The target is a DUF4810 domain-containing protein from Porphyromonas.

Target sequence: MRHLYPVRGVLCALGALLLSSCATTPSLYGWGNYEATSYAVAKTPSEQNLQRLIQVYEELITHPKGTRQLPPPGICAEYGYLLIKQGKPEEGRKLLEREIALYPESSIFIQTLLKRLF

Starting antibody Fv, numbered sequentially along each chain: VH: EVQLVESGGGVVQPGRSLRLSCAASGFTFSDYGMHWVRQAPGKGPEWVAVIFANSDVTHSADSVKGRFTISRDNSFNTLYLQMNSLGPEDTAVYYCARNYGDYEESGNLEILDFWGQGTLVTVSS VL: QSVLTQPPSVSGAPGQRVTISCTGSSSNSGRILYVHWYQQLPGRAPKLLIFDNNKRPSGVPDRFSGSKSGTSASLAITGLQTEDEAYYYCQSLDPLDMEAVFGGGTKVTVL

The two are predicted to dock like this:
Amino acid sequence: MRHLYPVRGVLCALGALLLSSCATTPSLYGWGNYEATSYAVAKTPSEQNLQRLIQVYEELITHPKGTRQLPPPGICAEYGYLLIKQGKPEEGRKLLEREIALYPESSIFIQTLLKRLF
Amino acid sequence: EVQLVESGGGVVQPGRSLRLSCAASGFTFSDYGMHWVRQAPGKGPEWVAVIFANSDVTHSADSVKGRFTISRDNSFNTLYLQMNSLGPEDTAVYYCARNYGDYEESGNLEILDFWGQGTLVTVSS
Amino acid sequence: QSVLTQPPSVSGAPGQRVTISCTGSSSNSGRILYVHWYQQLPGRAPKLLIFDNNKRPSGVPDRFSGSKSGTSASLAITGLQTEDEAYYYCQSLDPLDMEAVFGGGTKVTVL
Repeated sequence: MRHLYPVRGVLCALGALLLSSCATTPSLYGWGNYEATSYAVAKTPSEQNLQRLIQVYEELITHPKGTRQLPPPGICAEYGYLLIKQGKPEEGRKLLEREIALYPESSIFIQTLLKRLF
Repeated sequence: EVQLVESGGGVVQPGRSLRLSCAASGFTFSDYGMHWVRQAPGKGPEWVAVIFANSDVTHSADSVKGRFTISRDNSFNTLYLQMNSLGPEDTAVYYCARNYGDYEESGNLEILDFWGQGTLVTVSS
Repeated sequence: QSVLTQPPSVSGAPGQRVTISCTGSSSNSGRILYVHWYQQLPGRAPKLLIFDNNKRPSGVPDRFSGSKSGTSASLAITGLQTEDEAYYYCQSLDPLDMEAVFGGGTKVTVL
């Protein structure tokens, strides 16, 4: 995908000066299909819906959107917890610890969770 | 034209430190995540560390965690790698590389669209 | 740790098609979501050739193409030219530890 900033600049040059106050502000985080997919799992916890949620987690981790270019808060923790419940405790621990590294304000919650799970 | 120029490589004894620099030009440096990648002689590249755009968040490979620190100075368009406790396994050409895309269109943590020429670090007793 | 496996070498005559495979583990730890390819000419730094499995950066000829199926990805070079003789590396990101992982490289030889 090409960088679109030059196109946006060109579009602003002619009459968009009056619309500059209406320019969109980029979000800190992009959540992709997380809301719909997590809701589908909560409503119908099937293997298919769970695999779709895992794909969303991994997409958000590998291709994070938003101005911070980081996985959104909570995503590493949720995926880590899921991995532990699926019998992959070392991979899950890594993701829980990653959540603390990315969002230090989560430290008390995540360390409490780690004590319960390990 | 995007340019990345590494410097600071050399021959050092095990246990010593080096600081690498990467001078960037031809793009808005602060809008891009920046990486260090190393390549040992005869081997493929090995990712070392990233510093994300518009934040102080960094991430390093487990093989260098605690010994190497990536940093940037956006006012001088310069990326740094502080390398401590060097061992023979750290011998490589060190490249700085730009993360593809800025924050609005394509987020990613791994696509390296421009690389510098590299600087050689040799750790030899 | 995730591993990306490439053949050590492939060869072809000018004008022919060659392919380079890139295979990860079949488990979650080694799952390949997106594969990127780099060309490294002798004595040069790597250069991005293909990203996100099949996308070409501006300036890369369309005789280079990428594809992915499951845990395996492939780079194809059609109309092989002498200047294509280089090392080619695949690369992905392991989502579990957020580390970029490179393959060991494939030397393409033009006969």

Every structure and binding effect we discuss is a computational prediction, not a measurement.

## Candidate 1

We begin with heavy-chain E104V + light-chain Y34S. Glu104 has no steady partner, while Tyr34 hydrogen-bonds to target Glu59 and rests against it and His63.

There is reason to expect that this pair makes binding much weaker. No reliable pose emerges, so losing the tyrosine's contacts is only a plausible cause. The starting design remains our reference, the best so far.

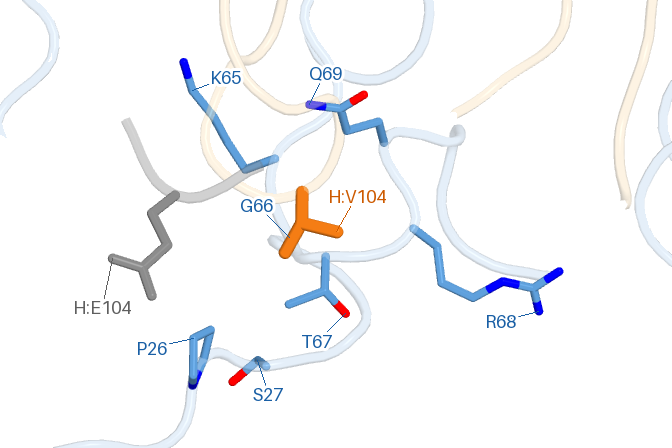
Heavy-chain E104V, overlaid on the earlier pose near target Lys65 to Gln69, with the old side chain gray, the new orange and the target blue. The close-ups each come from a single predicted structure, whose polar contacts are dashed; some don't hold up in repeat predictions, and the text doesn't count them.

## Candidate 2

Next comes heavy-chain Y103D + light-chain L96I. Tyr103 lies against target Thr67 and Gln69, and Leu96 against target Tyr79, Glu91 and Leu95.

The prediction, in summary: an improvement, and our new reference. Asp103 makes no steady contact, but Ile96 adds target Lys94. Elsewhere, the heavy-chain Glu105 backbone bonds to target Lys65, and light-chain Arg31 pairs with target Glu91, though it nears positively charged Lys88. These gains may outweigh the lost ring.

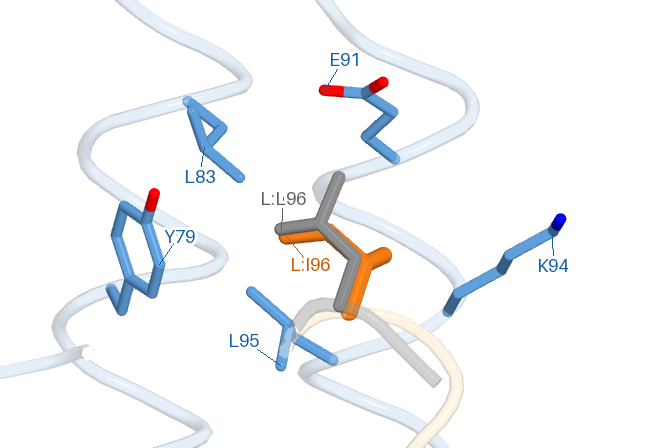
Light-chain L96I beside target Tyr79, Glu91, Lys94 and Leu95.

## Candidate 3

Now take light-chain G30D + Y34F, both in CDR-L1. Gly30 grazes target Glu58, and Tyr34 bonds to target Glu59.

With these substitutions, predicted affinity falls sharply, and there is no dependable pose. Phenylalanine lacks the hydrogen-bonding hydroxyl, and aspartate brings negative charge toward an acidic helix. Either could be responsible.

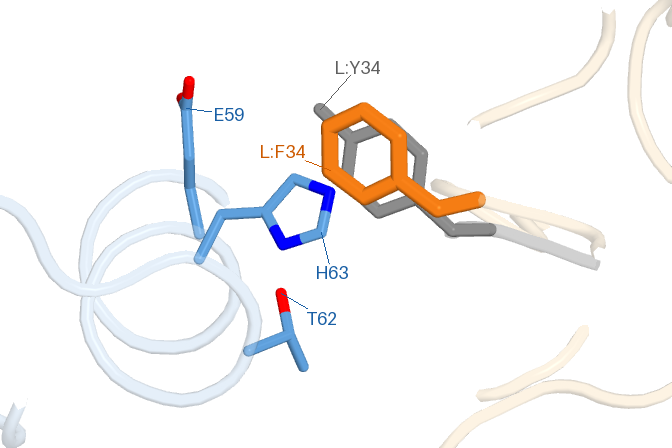
Light-chain Y34F beside target Glu59, Thr62 and His63.

## Candidate 4

In heavy-chain F52Y + G101F, the original Phe52 touches target Leu70, while Gly101 has no lasting contact.

Versus the reference, this variant is predicted to be the stronger binder, and we carry it forward. Tyr52 keeps Leu70, and Phe101 meets target Gln69, which also gains a bond from the heavy-chain Asp31 backbone. Fuller coverage of this target loop probably helps.

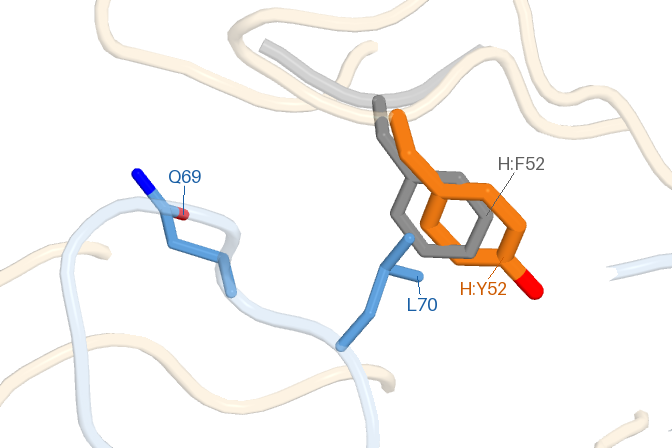
Heavy-chain F52Y beside target Gln69 and Leu70.

## Candidate 5

Heavy-chain N108Q + light-chain Y34T changes two neighbours of target His63. Asn108 hydrogen-bonds to it, and Tyr34 leans on it while bonding to target Glu59.

Under this variant, interaction is expected to be disfavoured. Gln108 touches His63 without the bond, and Thr34 loses steady contact. Glutamine may be too long, and threonine too short, to preserve those bonds.

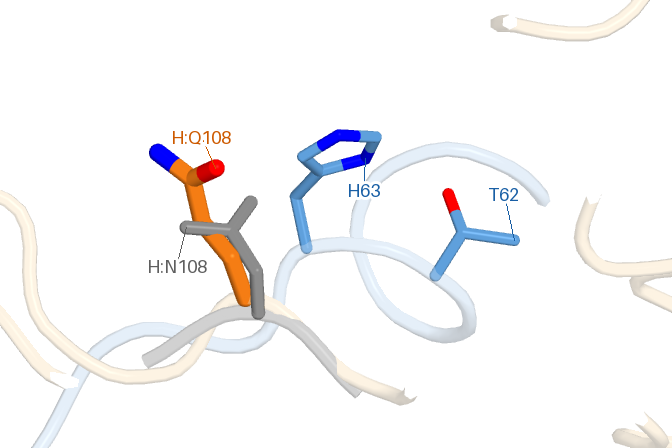
Heavy-chain N108Q beside target Thr62 and His63.

## Candidate 6

Consider heavy-chain L109F + light-chain I96L. Leu109 touches target Pro64 and shares a backbone hydrogen bond with Thr62. Ile96 contacts target Tyr79, Glu91 and Lys94.

We have reason to expect weaker binding. Phe109 merely skims the surface, and Leu96 trades Tyr79 and Lys94 for target Leu95. Both positions stay hydrophobic, which suggests that shape matters.

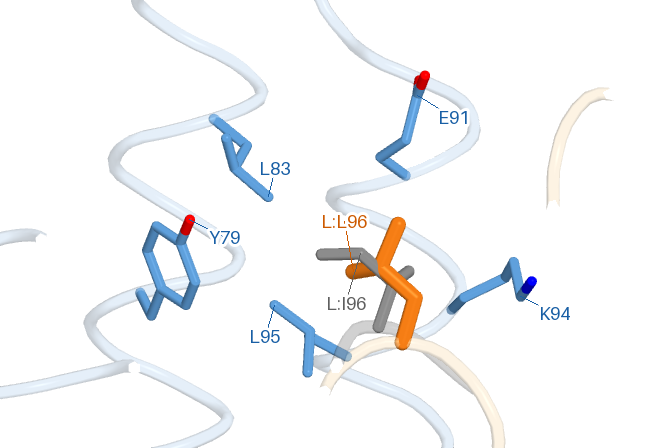
Light-chain I96L beside target Tyr79, Glu91, Lys94 and Leu95.

## Candidate 7

Heavy-chain A53W + light-chain Y34W introduces two tryptophans. Ala53 brushes target Arg68 and Gln69, while Tyr34 spans target Glu59 and His63.

The computed verdict: a setback. Trp53 settles against Arg68 and Gln69, but Trp34 keeps only His63, and heavy-chain hydrogen bonds to target Thr62, His63 and Gln69 disappear. Extra bulk apparently cannot repay those polar losses.

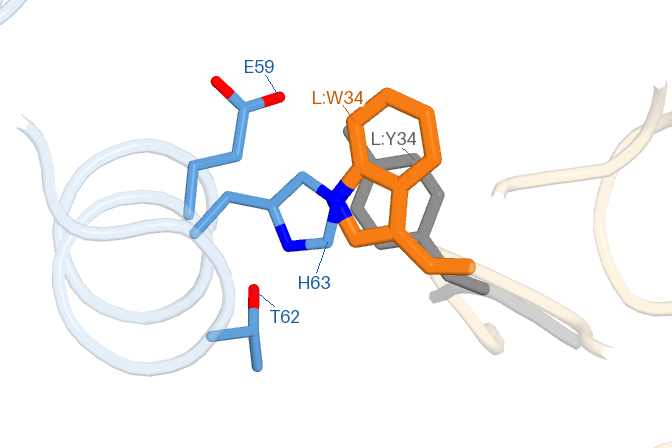
Light-chain Y34W beside target Glu59, Thr62 and His63.

## Candidate 8

With heavy-chain N108S + light-chain Y34I, we return to the residues that bond to target His63 and Glu59, respectively.

Here, modelled affinity slips. Ser108 hardly reaches the target, and Ile34 touches target Thr62 and His63 but cannot bond to Glu59. Light-chain Arg31 also loses its salt bridge to target Glu58. Missing polar contacts are again the likely cost.

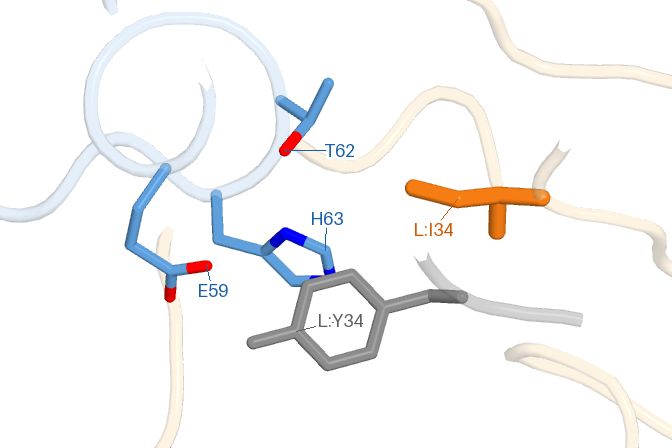
Light-chain Y34I beside target Glu59, Thr62 and His63.

## Candidate 9

Light-chain I96G + D97E sits in CDR-L3. Ile96 covers target Tyr79, Glu91 and Lys94. Asp97 pairs with that lysine and bonds through its backbone to target Arg98.

Against the reference, this is predicted to be a far weaker binder. Glu97 keeps the salt bridge, but Gly96 offers little contact, and Arg98 loses its bonds to both light-chain position 97 and heavy-chain His59. Glycine may leave a gap and loosen the loop.

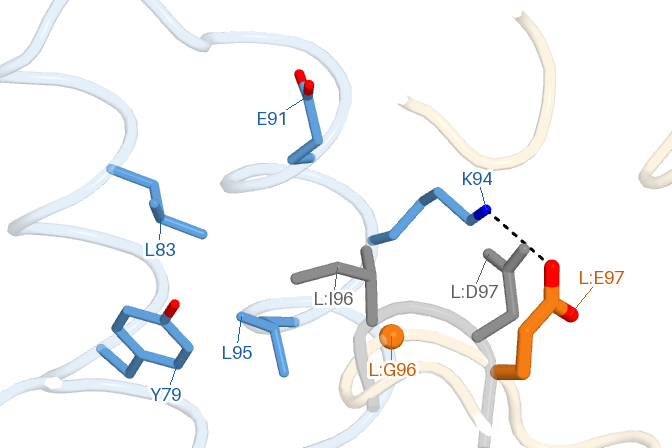
Light-chain I96G + D97E beside target Tyr79, Glu91, Lys94 and Leu95.

## Candidate 10

Now for heavy-chain E110N + light-chain L93Y. Glu110 has no stable contact, and Leu93 touches target Thr62.

With this variant, interaction is predicted to be favoured, so it becomes the reference. Tyr93 reaches target Ile61 as well as Thr62, and light-chain Tyr34 also meets Thr62. Asn110 has no steady partner. Broader packing may help, as may removing a negative charge.

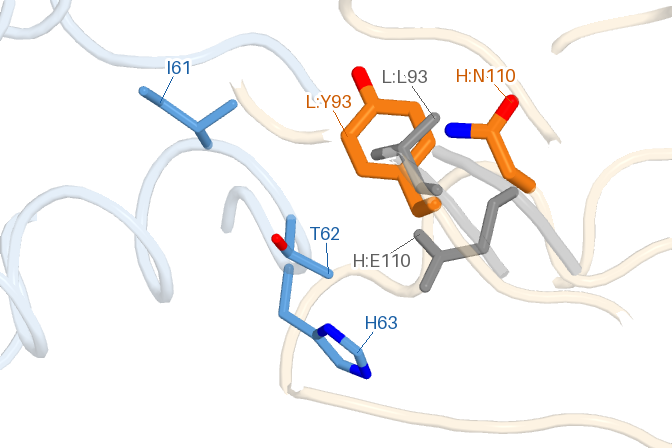
Light-chain L93Y + heavy-chain E110N beside target Ile61, Thr62 and His63.

## Candidate 11

In heavy-chain S106D + light-chain D97W, Ser106 starts against target His63 and Lys65, while Asp97 engages target Lys94 and Arg98.

There are grounds to expect much weaker binding. Asp106 retains only Lys65, without forming a salt bridge. Trp97 lies against target Glu91 and Lys94, giving up both the charge pair and the Arg98 bond. Packing seems a poor exchange for these.

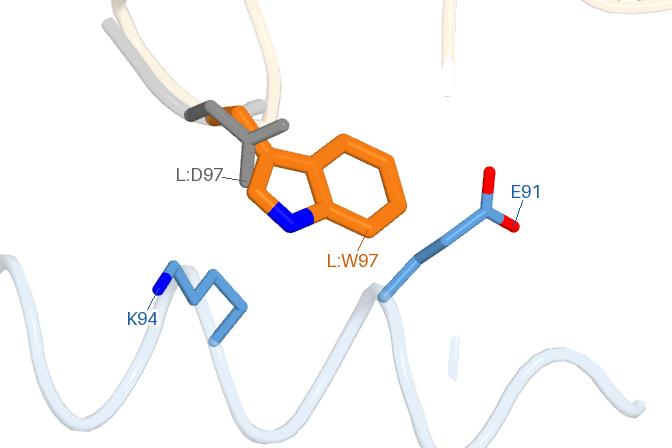
Light-chain D97W beside target Glu91 and Lys94.

## Candidate 12

Next is heavy-chain L109S + light-chain Y93W. Leu109 rests on target Pro64, and Tyr93 on target Ile61 and Thr62.

In short, a predicted setback. The pose shifts, Ser109 makes only glancing contact, and Trp93 has no steady partner. Shrinking one side chain while enlarging the other may unseat the antibody.

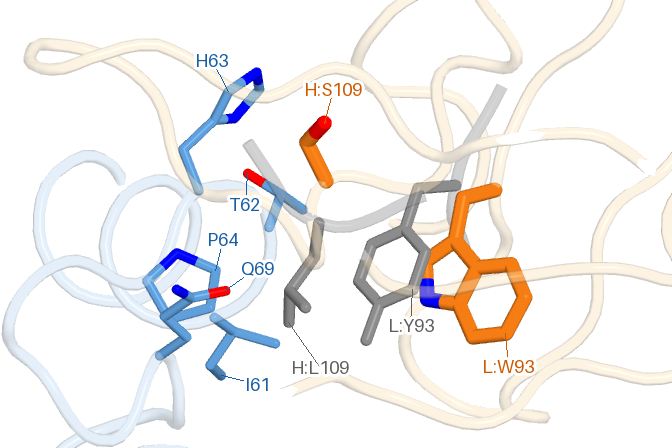
Heavy-chain L109S + light-chain Y93W beside target Ile61 to Pro64.

## Candidate 13

Take heavy-chain I111V + light-chain L33K. Ile111 makes no consistent contact, and Leu33 lies against target Glu58.

Where this pair is made, predicted affinity climbs, and the reference changes. Lys33 forms a salt bridge with target Glu59 and bonds to the backbone of target Gln55, while Val111 stays uninvolved. Positive charge plausibly suits this acidic helix, though neither substitution is tested alone.

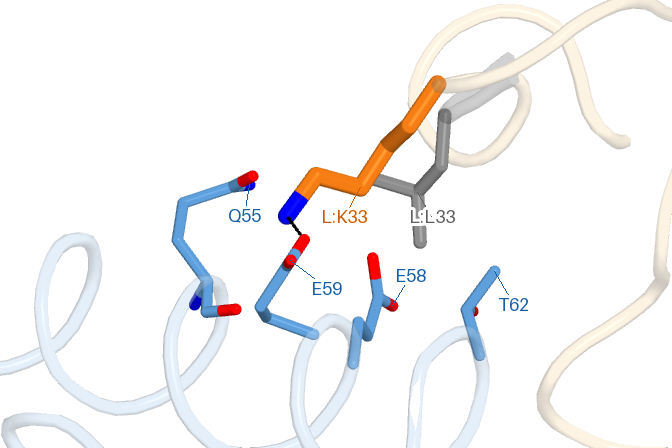
Light-chain L33K beside target Gln55, Glu58 and Glu59.

## Candidate 14

In heavy-chain L109I + light-chain G30I, Leu109 currently touches target His63, and Gly30 just brushes target Glu58.

Compared with the reference, we expect this to be the weaker binder. Ile109 keeps His63 and Ile30 presses against Glu58, but light-chain Lys33 loses its bond to target Gln55. The contacts give no clear explanation.

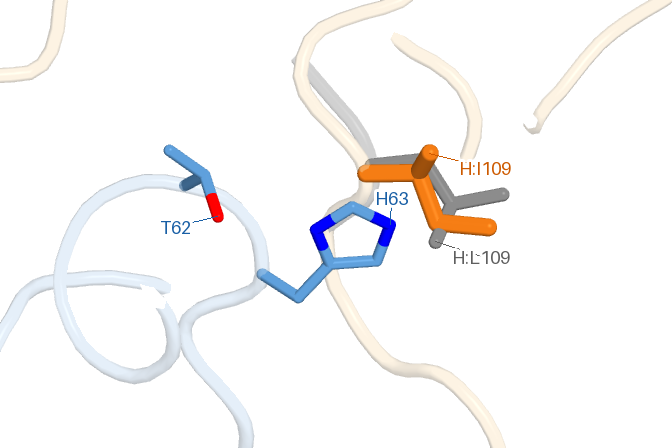
Heavy-chain L109I beside target Thr62 and His63.

## Candidate 15

Light-chain K33Y + P95W replaces the lysine that engages target Gln55 and Glu59, and the proline lying on target Glu58 and Ile61.

Under this variant, modelled interaction is strongly disfavoured. Trp95 reaches target Ile61, Thr62, Tyr79 and Leu95, but Tyr33 has no steady contact, and heavy-chain Asn110 loses a bond to Thr62. The lost salt bridge and hydrogen bonds may outweigh the wider packing.

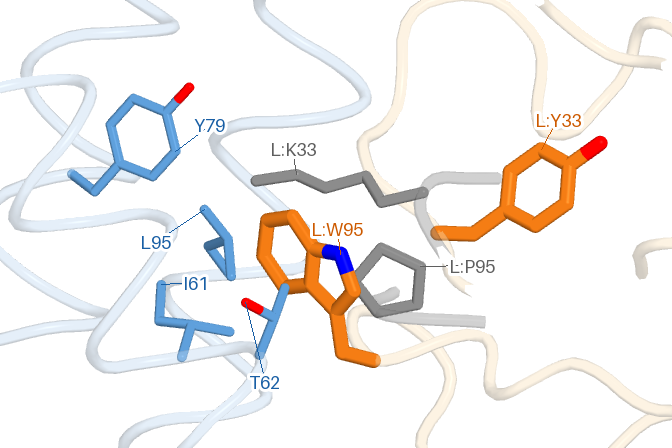
Light-chain P95W + K33Y near target Ile61, Thr62, Tyr79 and Leu95, with the old binder overlaid on the new pose.

## Candidate 16

Heavy-chain G107S + N110T lies in CDR-H3. Gly107 grazes target Pro64 and Lys65, and Asn110 now bonds to the backbone of target Thr62.

We can expect this pair to make binding much weaker. Ser107 still only grazes, Thr110 loses the bond, and some light-chain packing goes too. Replacing glycine may also restrict the loop's shape.

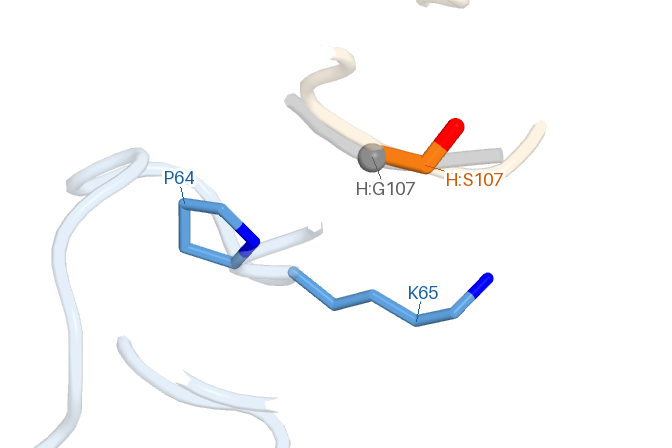
Heavy-chain G107S beside target Pro64 and Lys65.

## Candidate 17

Consider heavy-chain Y52R + N108L. Tyr52 rests on target Leu70, while Asn108 now bonds to the backbones of target Pro64 and Gln69.

The predicted result: a large setback. Arg52 exchanges Leu70 for a bond to the Gln69 backbone, and Leu108 touches only target His63. Heavy-chain Asp31 and Glu105 lose their bonds too, suggesting that the network around this target loop unravels.

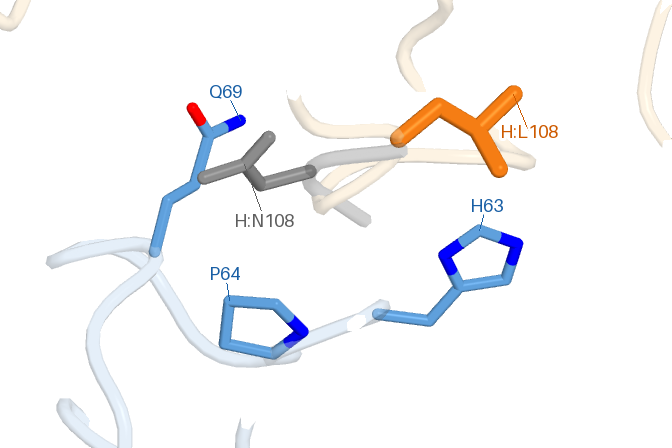
Heavy-chain N108L beside target His63, Pro64 and Gln69.

## What the target wants

Candidate 13 is best overall, with predicted binding far better than the start. It carries heavy-chain F52Y + G101F + Y103D + E110N + I111V and light-chain L33K + L93Y + L96I.

Its sequence: VH: EVQLVESGGGVVQPGRSLRLSCAASGFTFSDYGMHWVRQAPGKGPEWVAVIYANSDVTHSADSVKGRFTISRDNSFNTLYLQMNSLGPEDTAVYYCARNYFDDEESGNLNVLDFWGQGTLVTVSS VL: QSVLTQPPSVSGAPGQRVTISCTGSSSNSGRIKYVHWYQQLPGRAPKLLIFDNNKRPSGVPDRFSGSKSGTSASLAITGLQTEDEAYYYCQSYDPIDMEAVFGGGTKVTVL

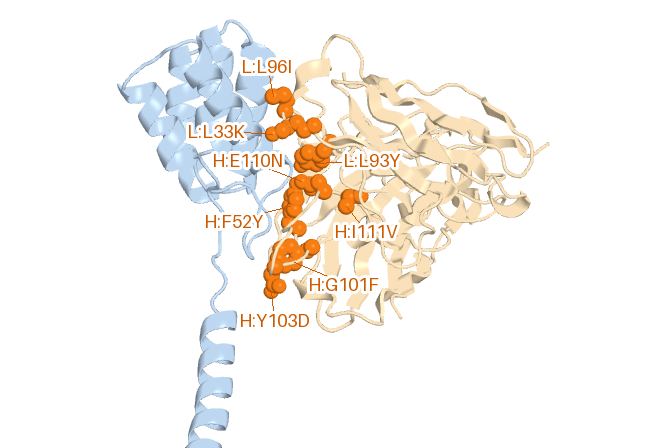
The whole final complex, with the target pale blue, the binder pale orange and the side chains changed from the start as orange spheres.

Because substitutions come in pairs, each preference is an inference. Facing target Glu58 and Glu59, the predictions favour positive light-chain Arg31 and Lys33, with hydrogen-bonding Tyr34. Every candidate replacing that tyrosine fares worse.

In light-chain CDR-L3, they favour aromatic Tyr93 over target Ile61 and Thr62, branched Ile96 against target Tyr79, acidic Asp97 beside target Lys94, and hydrophobic Met98 against target Pro71 and Leu102.

Along the target stretch from Thr62 to Leu70, they favour heavy-chain rings at 52 and 101, leucine at 109, and asparagines at 108 and 110 that bond to the target's backbone. They argue against stripping away fitted hydrophobic side chains, and against trading hydrogen bonds or salt bridges for bulk.